The binder covers a surface of the target built from a short strand, the loops beside it and parts of several helices, where aromatic and aliphatic side chains lie among acidic ones. The target is a DUF7716 domain-containing protein from Actinomycetes, and the binder is an 80-residue minibinder that meets it with two helices.

Target sequence: MEMLLGRVLCTAGELPWTHALFAPPDSRFDDESLPVLVWDVDDVADGATDLPSQASVLGYEYVLGIDDVQSIVANARAQRPGATTADLLLAFQHYLARDAFVVWTR

Starting binder: SNARIRELEGQIAEVEVELAPLNKIKRGLRKQAHQAKIKGKDKELAEAEAGKVVIVVPIRPLADRKQELEDELARAKAAG

Backbone model:
Amino acid sequence: MEMLLGRVLCTAGELPWTHALFAPPDSRFDDESLPVLVWDVDDVADGATDLPSQASVLGYEYVLGIDDVQSIVANARAQRPGATTADLLLAFQHYLARDAFVVWTR
Amino acid sequence: SNARIRELEGQIAEVEVELAPLNKIKRGLRKQAHQAKIKGKDKELAEAEAGKVVIVVPIRPLADRKQELEDELARAKAAG
Repeated sequence: MEMLLGRVLCTAGELPWTHALFAPPDSRFDDESLPVLVWDVDDVADGATDLPSQASVLGYEYVLGIDDVQSIVANARAQRPGATTADLLLAFQHYLARDAFVVWTR
Repeated sequence: SNARIRELEGQIAEVEVELAPLNKIKRGLRKQAHQAKIKGKDKELAEAEAGKVVIVVPIRPLADRKQELEDELARAKAAG
């Protein structure tokens, strides 16, 4: 399923945890409008340049499991109940870089 | 100055070259852990999680250096 990154973050709880986020190689995750793929982790072969027909875009790479995306979003919303899409994007970027949840002060 | 901005951009690119193979290994370990969790393969999950902990060690100083350079670059652009 092709989605925008901001949409994935905002609707993470509605996505299957057994799916994963895939993105073009060398993607920067500072743009909520980045087109990404949410797809079953077992249907995408490692190092393959051919993806399922729904993807249609060659070279997408595994970024993170939806279970982890859900945890990132839940943590961010627990710290900021009114977290915006921009807030969620910062939390996502932090986790990708640091393998840790962002810590915000009120 | 433009010379400082170009120097910082070059230093960031050098750090990114060092990070790229490490981040590729980390993404592979993330995928392996996720697949193991889905299939209930506890030993494979534990091995992938241990590998993620190991790969973070060389990544952390490079990620810190990259962030420092990006902060400095942002300040240089704002000043000039």

All structures and outcomes here are computed, so read every effect on binding as a prediction, not a measurement. Each step makes one mutation in the current lead, the best-ranked design so far.

## Step 1: H34R

Q: What verdict would you give H34R, in binder helix 1, for binding the target?

A: Unfavourable; predicted binding goes down. Histidine rests against target T18 and G65 and hydrogen-bonds to Y62 and the W17 backbone. Arginine bonds to the target backbone at W17, T18 and H19 and forms a salt bridge with D67. Meanwhile, binder K37 loses its hold on target W17 and D67, so arginine may gain its contacts at a neighbour's expense. The starting design remains the lead.

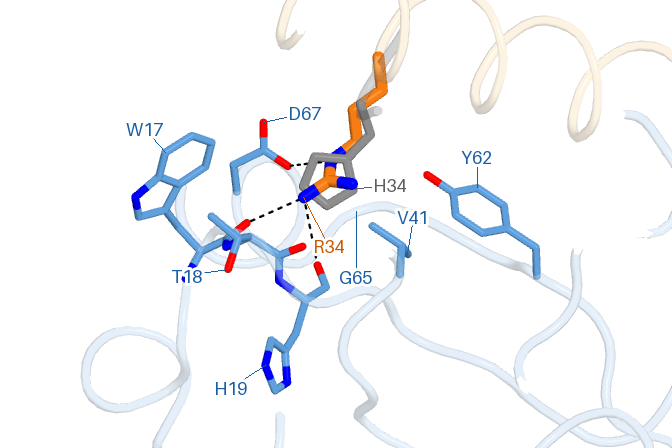
H34R near target W17, T18, H19 and D67, with the old side chain gray, the new one orange and target residues blue. Each close-up shows one of several predicted models, with close polar atoms joined by dashes; the text goes by what most predictions agree on, which may be fewer bonds.

## Step 2: Q35M

Q: Q35M, one residue along: good idea or bad idea for binding?

A: Neither, really. Predicted binding holds steady. Both side chains touch target V41, but methionine cannot keep glutamine's hydrogen bond to target D42, which suggests that bond is worth little. Glutamine stays.

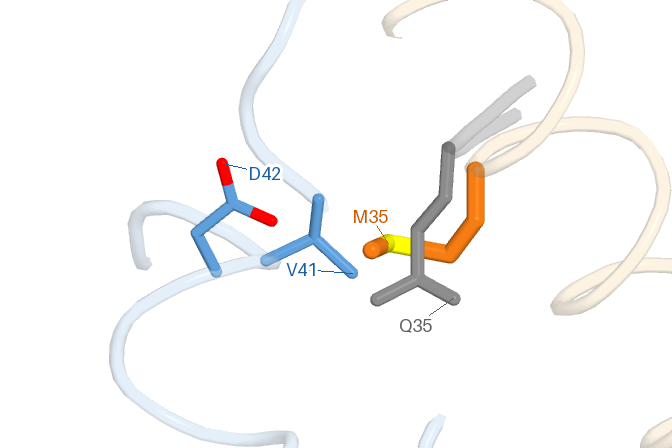
Q35M beside target V41 and D42.

## Step 3: R27T

Q: True or false: compared with the current lead, R27T in helix 1 changes binding very little.

A: False; modelled binding improves. Arginine's salt bridge with target E61 gives way to threonine lying against target Y62. Binder R30 gains a hydrogen bond to the target's Y95 backbone, while binder K26 loses its salt bridge with target D99. A short side chain may settle against this strand more easily than a long, flexible one. R27T is carried forward.

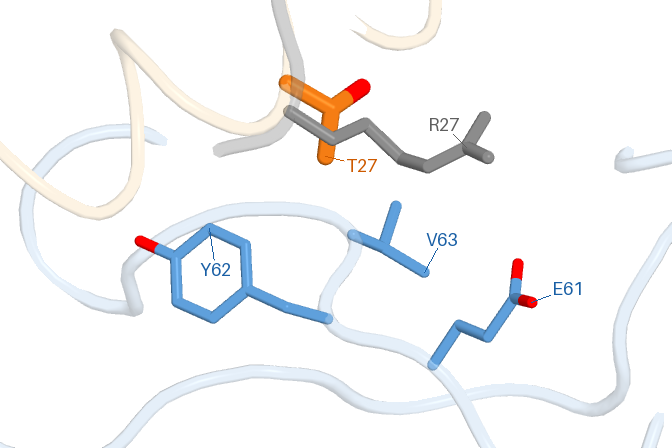
R27T beside target E61, Y62 and V63.

## Step 4: H34Y

Q: Would you be able to tell me whether H34Y damages the interface?

A: Yes, predicted binding suffers badly. Tyrosine keeps the hydrogen bond to the target's W17 backbone and adds one at H19, but lacks the bonds histidine makes in this lead to target Y62 and D67. Binder K37 also comes off target W17. The longer ring probably fits poorly where histidine sits, and the mutation is dropped.

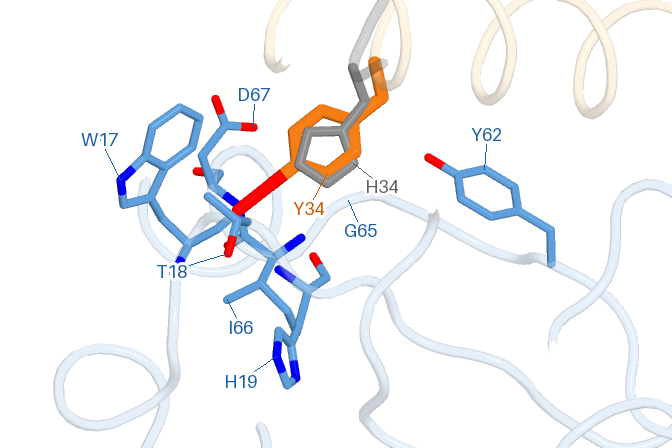
H34Y among target W17, H19, Y62, G65 and D67.

## Step 5: A63E

Q: Would A63E, in helix 2, strengthen how the binder grips the target?

A: Yes, it strengthens computed binding. Alanine only grazes target A97 and R98, whereas glutamate lies against both, and binder K26 regains its salt bridge with target D99. Extra reach plausibly helps, as may a negative charge near the target's arginine, although glutamate forms no salt bridge with it. The current lead becomes R27T/A63E.

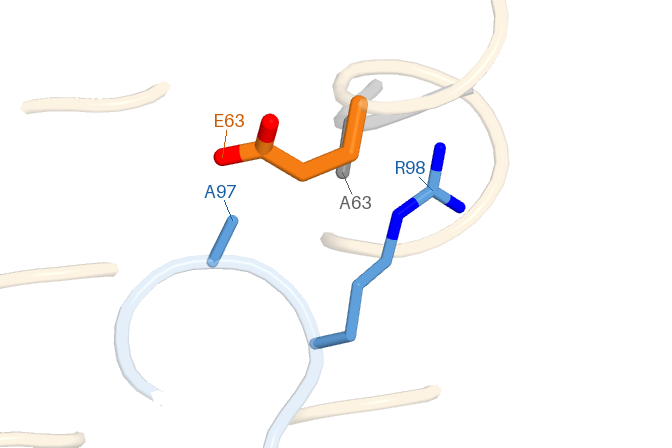
A63E beside target A97 and R98.

## Step 6: K31L

Q: Can you tell me, please, whether binding gets worse or better with K31L in helix 1?

A: Most likely neither, by the prediction. Lysine touches target V41 and Y62, and leucine keeps only the Y62 contact. The positive charge appears dispensable, but removing it brings no gain, so lysine stays.

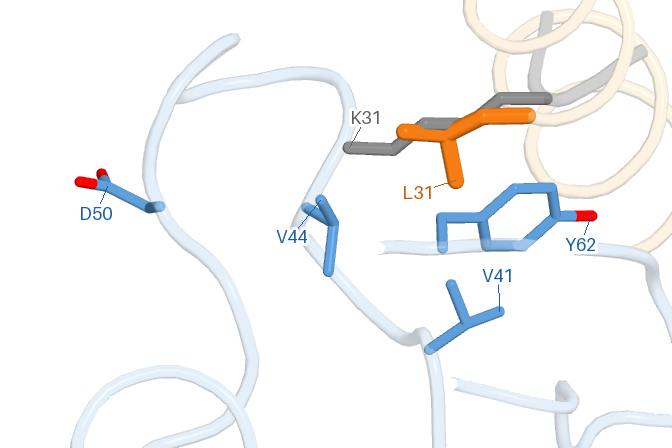
K31L near target V41, V44, D50 and Y62.

## Step 7: H34I

Q: What is your verdict on H34I?

A: Very unfavourable; predicted binding falls steeply. Isoleucine touches target W17 and D67, but histidine's hydrogen bonds to target Y62 and the W17 backbone vanish, along with its packing against T18 and G65. A branched hydrocarbon probably leaves polar groups here without partners and cannot mimic a flat ring. Histidine is retained.

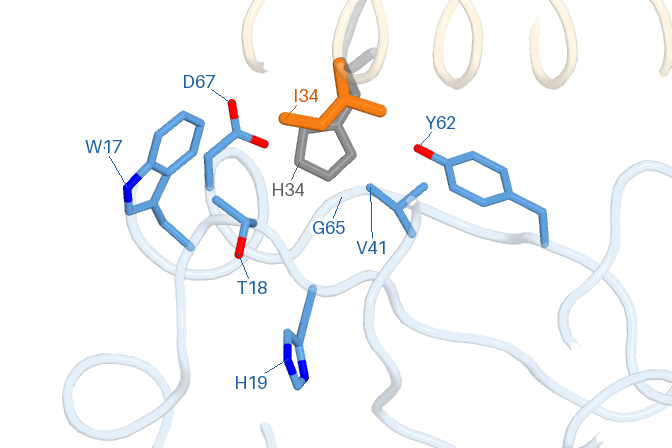
H34I among target W17, T18, Y62, G65 and D67.

## Step 8: K26L

Q: Now K26L, in helix 1: good idea or bad idea?

A: Good idea; predicted affinity rises. Lysine has a salt bridge with target D99 and hydrogen bonds to the target backbone at L96 and A97. Leucine simply leans on D99. However, binder K52 takes over the salt bridge, binder H34 gains contact with target W17, and binder E63 gains a backbone hydrogen bond with target R98. The benefit may come from this wider resettling. The current lead is now K26L/R27T/A63E.

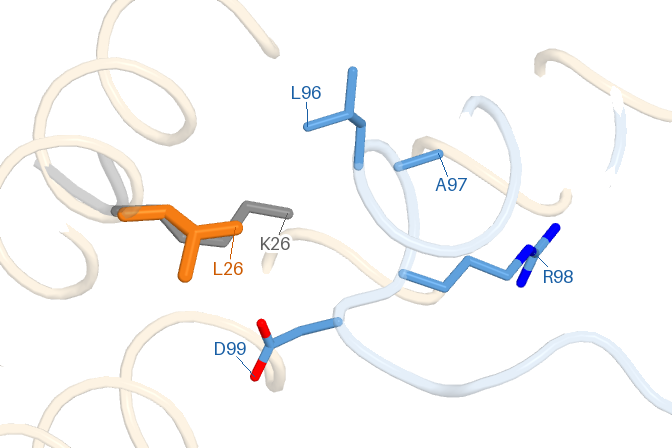
K26L beside target L96, A97, R98 and D99.

## Step 9: L26Y

Q: True or false: L26Y makes very little difference to binding.

A: False; computed binding deteriorates sharply. Tyrosine keeps leucine's contact with target D99 and even adds a hydrogen bond to it. Yet binder H34 and E63 lose the contacts they have just gained, so the bulky ring may disturb how the binder sits. Leucine stays.

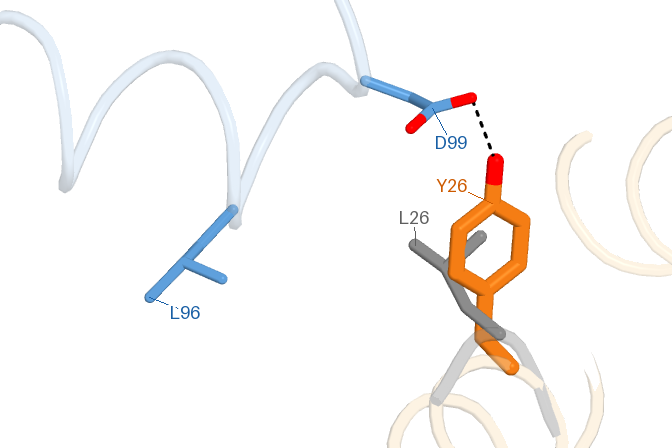
L26Y beside target L96 and D99.

## Step 10: I38H

Q: Could you tell me whether I38H, in helix 1, harms the interface?

A: No, binding is expected to hold. Histidine covers target W17 and T18 as isoleucine does, and it joins binder Q35 and K39 in new polar contacts with target D42. Binder L26, H34 and E63 each lose a contact, so gains and losses may cancel. The lead is unchanged.

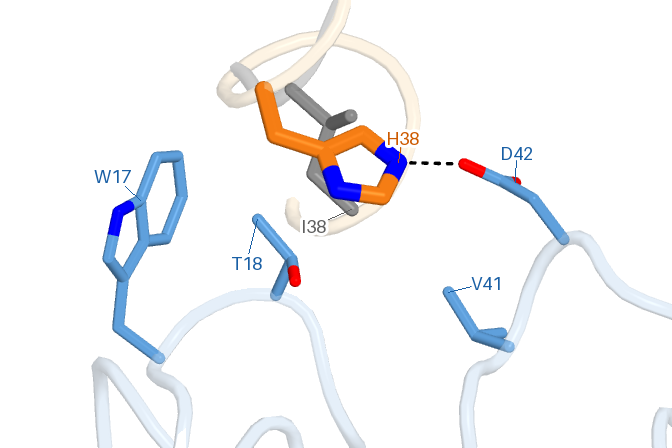
I38H near target W17, T18, V41 and D42.

## Step 11: R30L

Q: Would R30L, in helix 1, tighten the binder's grip?

A: No, it weakens the predicted grip. Arginine lies along target L64 and L96, hydrogen-bonds to the backbone of Y95 and L96, and pairs with D99. Leucine keeps only the L64 contact. Backbone carbonyls at a helix end and a nearby carboxylate are natural partners for arginine, and losing them probably explains the drop. Arginine stays.

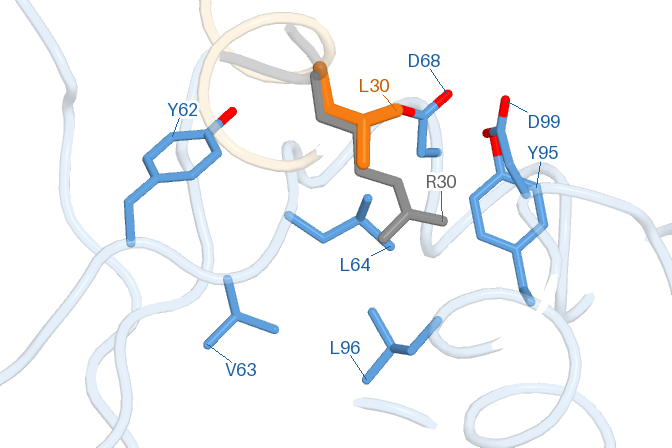
R30L among target L64, Y95, L96 and D99.

## Step 12: E47R

Q: Does binding get worse or better with E47R, in helix 2?

A: Most likely neither; modelled binding is about the same. Neither side chain makes a lasting contact with the target, which is presumably why even a charge reversal is tolerated. The mutation is not kept.

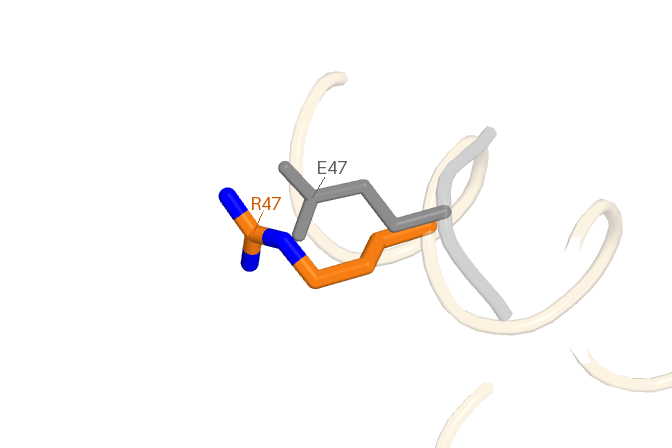
E47R, with no target residue close enough to be drawn.

## Step 13: I38S

Q: How would you judge I38S for binding the target?

A: Neutral; predicted binding is flat. Serine only brushes target W17 and T18, which isoleucine covers, while binder K39 gains a salt bridge with target D42. Either that bridge compensates or the packing at this position matters little. Isoleucine remains.

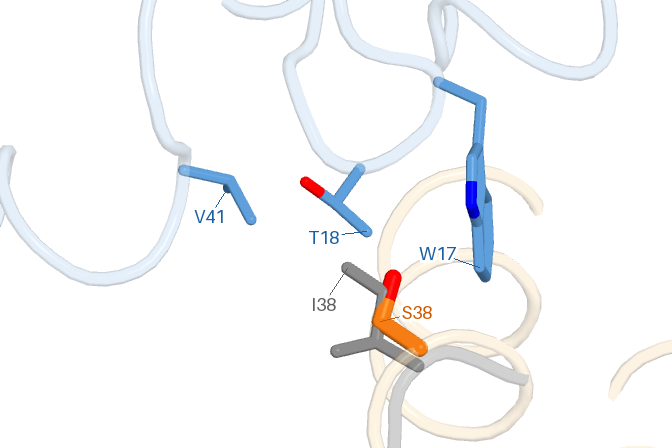
I38S near target W17, T18 and V41.

## Step 14: R60A

Q: R60A, in helix 2: good idea or bad idea for binding?

A: Neither, really. Computed affinity holds steady. Arginine and alanine both hardly reach target R98, so there seems to be little contact to lose and little repulsion to relieve. The current lead stands.

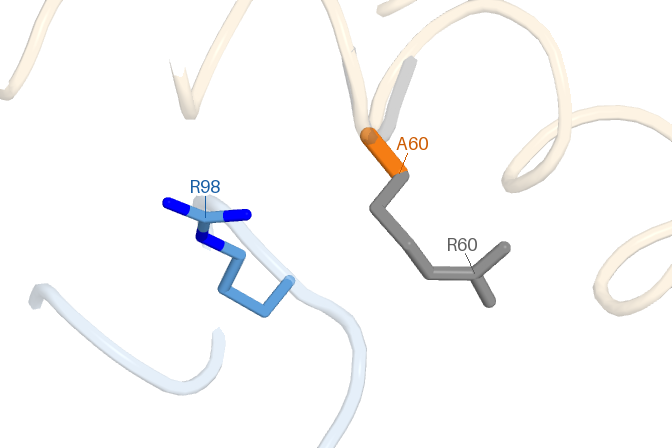
R60A near target R98.

## Step 15: K31V

Q: True or false: K31V leaves binding close to that of the current lead.

A: True, as modelled. Valine touches target Y62 just as lysine does, and binder K52 loses its salt bridge with target D99 at no evident cost. As with leucine, some hydrocarbon against the ring appears to be enough. Lysine is kept.

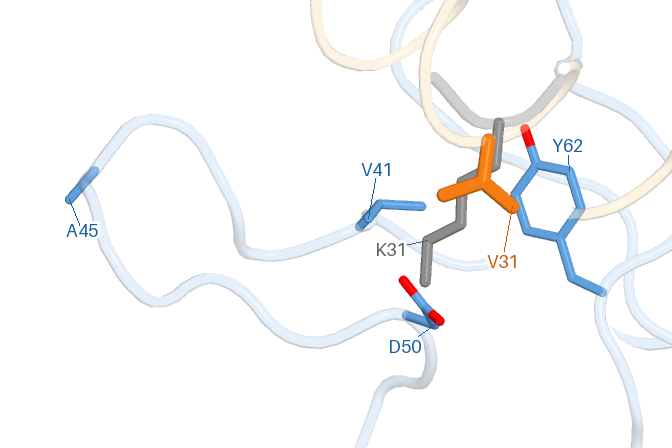
K31V near target V41, A45, D50 and Y62.

## Step 16: K37M

Q: Can you say whether K37M, in helix 1, damages the interface?

A: No, predicted binding holds. Methionine preserves lysine's contact with target W17 but gives up the salt bridge with target D67. A long chain against the tryptophan may matter more than the charge, which also suggests that losing this bridge does not alone explain H34R. The lead is unchanged.

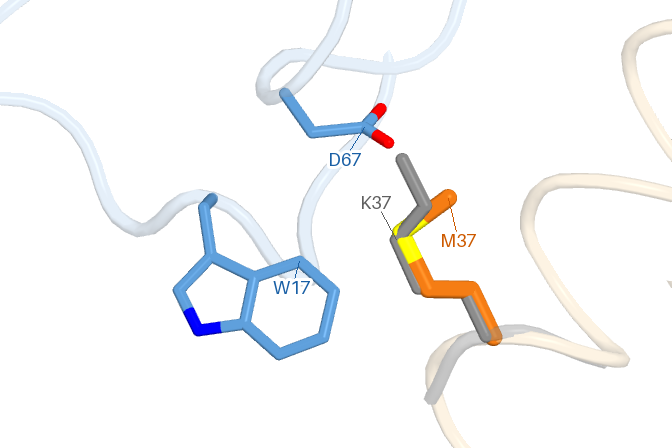
K37M beside target W17 and D67.

## Step 17: R60L

Q: Would R60L strengthen the binder's hold on the target?

A: No, modelled binding stays roughly where it is. Leucine makes fuller contact with target R98 than arginine does, but binder L26, H34 and E63 each lose a contact, perhaps offsetting it. Arginine stays.

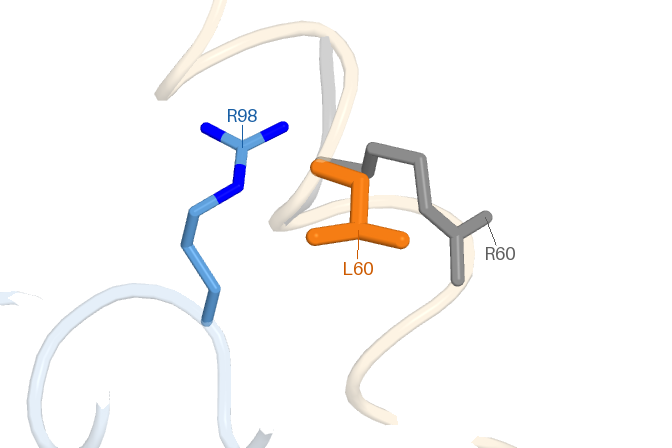
R60L beside target R98.

## Step 18: Q35R

Q: Can you tell me whether binding gets worse or better with Q35R?

A: Most likely neither, according to the prediction. In this lead glutamine only skims target V41, and arginine does the same, forming no salt bridge with the nearby acidic residues. Glutamine is retained.

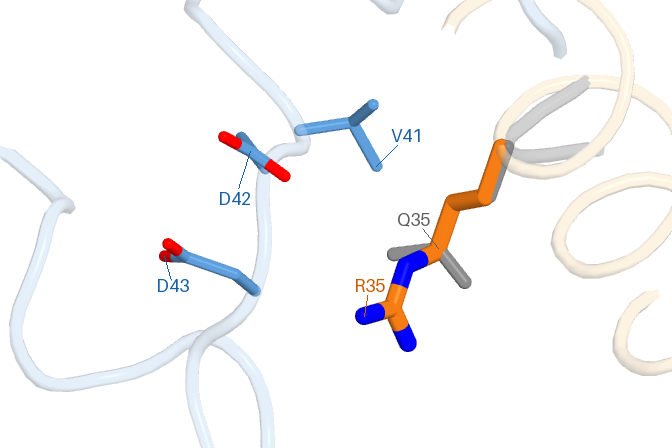
Q35R near target V41, D42 and D43.

## What this target wants from a binder

The best design overall is K26L/R27T/A63E. It is predicted to bind far better than the start, and its interface is modelled with confidence.

Final binder: SNARIRELEGQIAEVEVELAPLNKILTGLRKQAHQAKIKGKDKELAEAEAGKVVIVVPIRPLEDRKQELEDELARAKAAG

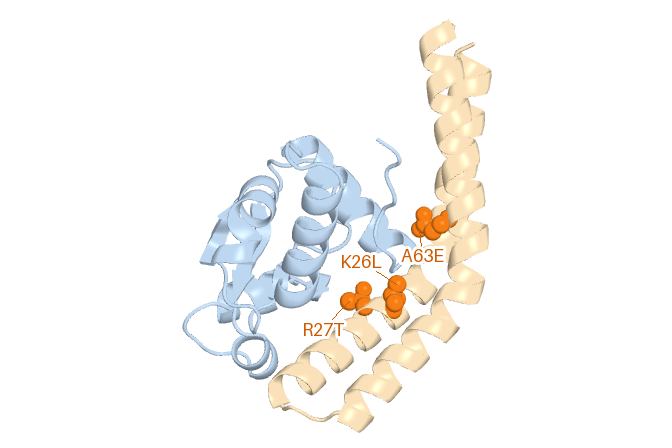
The whole final complex, with the target pale blue, the binder pale orange and the side chains changed by K26L/R27T/A63E as orange spheres.

The predictions favour two anchors on binder helix 1. Position 34 wants histidine, whose compact polar ring, in the final model, fits against target W17, T18 and G65 and hydrogen-bonds to D67 and the H19 backbone. Position 30 wants arginine, which combines packing, backbone hydrogen bonds and a salt bridge with target D99.

Around these anchors, the predictions favour leucine at binder position 26 against target D99, a small threonine at 27 against target Y62, and glutamate at 63 reaching target A97 and R98. Binder positions 31, 35, 37, 38, 47 and 60 tolerate the replacements tried, without a predicted gain.

The changes to avoid are tyrosine or isoleucine at binder position 34 and tyrosine at 26, which carry large predicted losses, followed by arginine at 34 and leucine at 30. Extra polar contacts are an unreliable guide on this surface: two of the favourable mutations remove a side chain's salt bridge, while some unfavourable ones add hydrogen bonds. Judge each side chain by how it fits and by what it lets its neighbours do.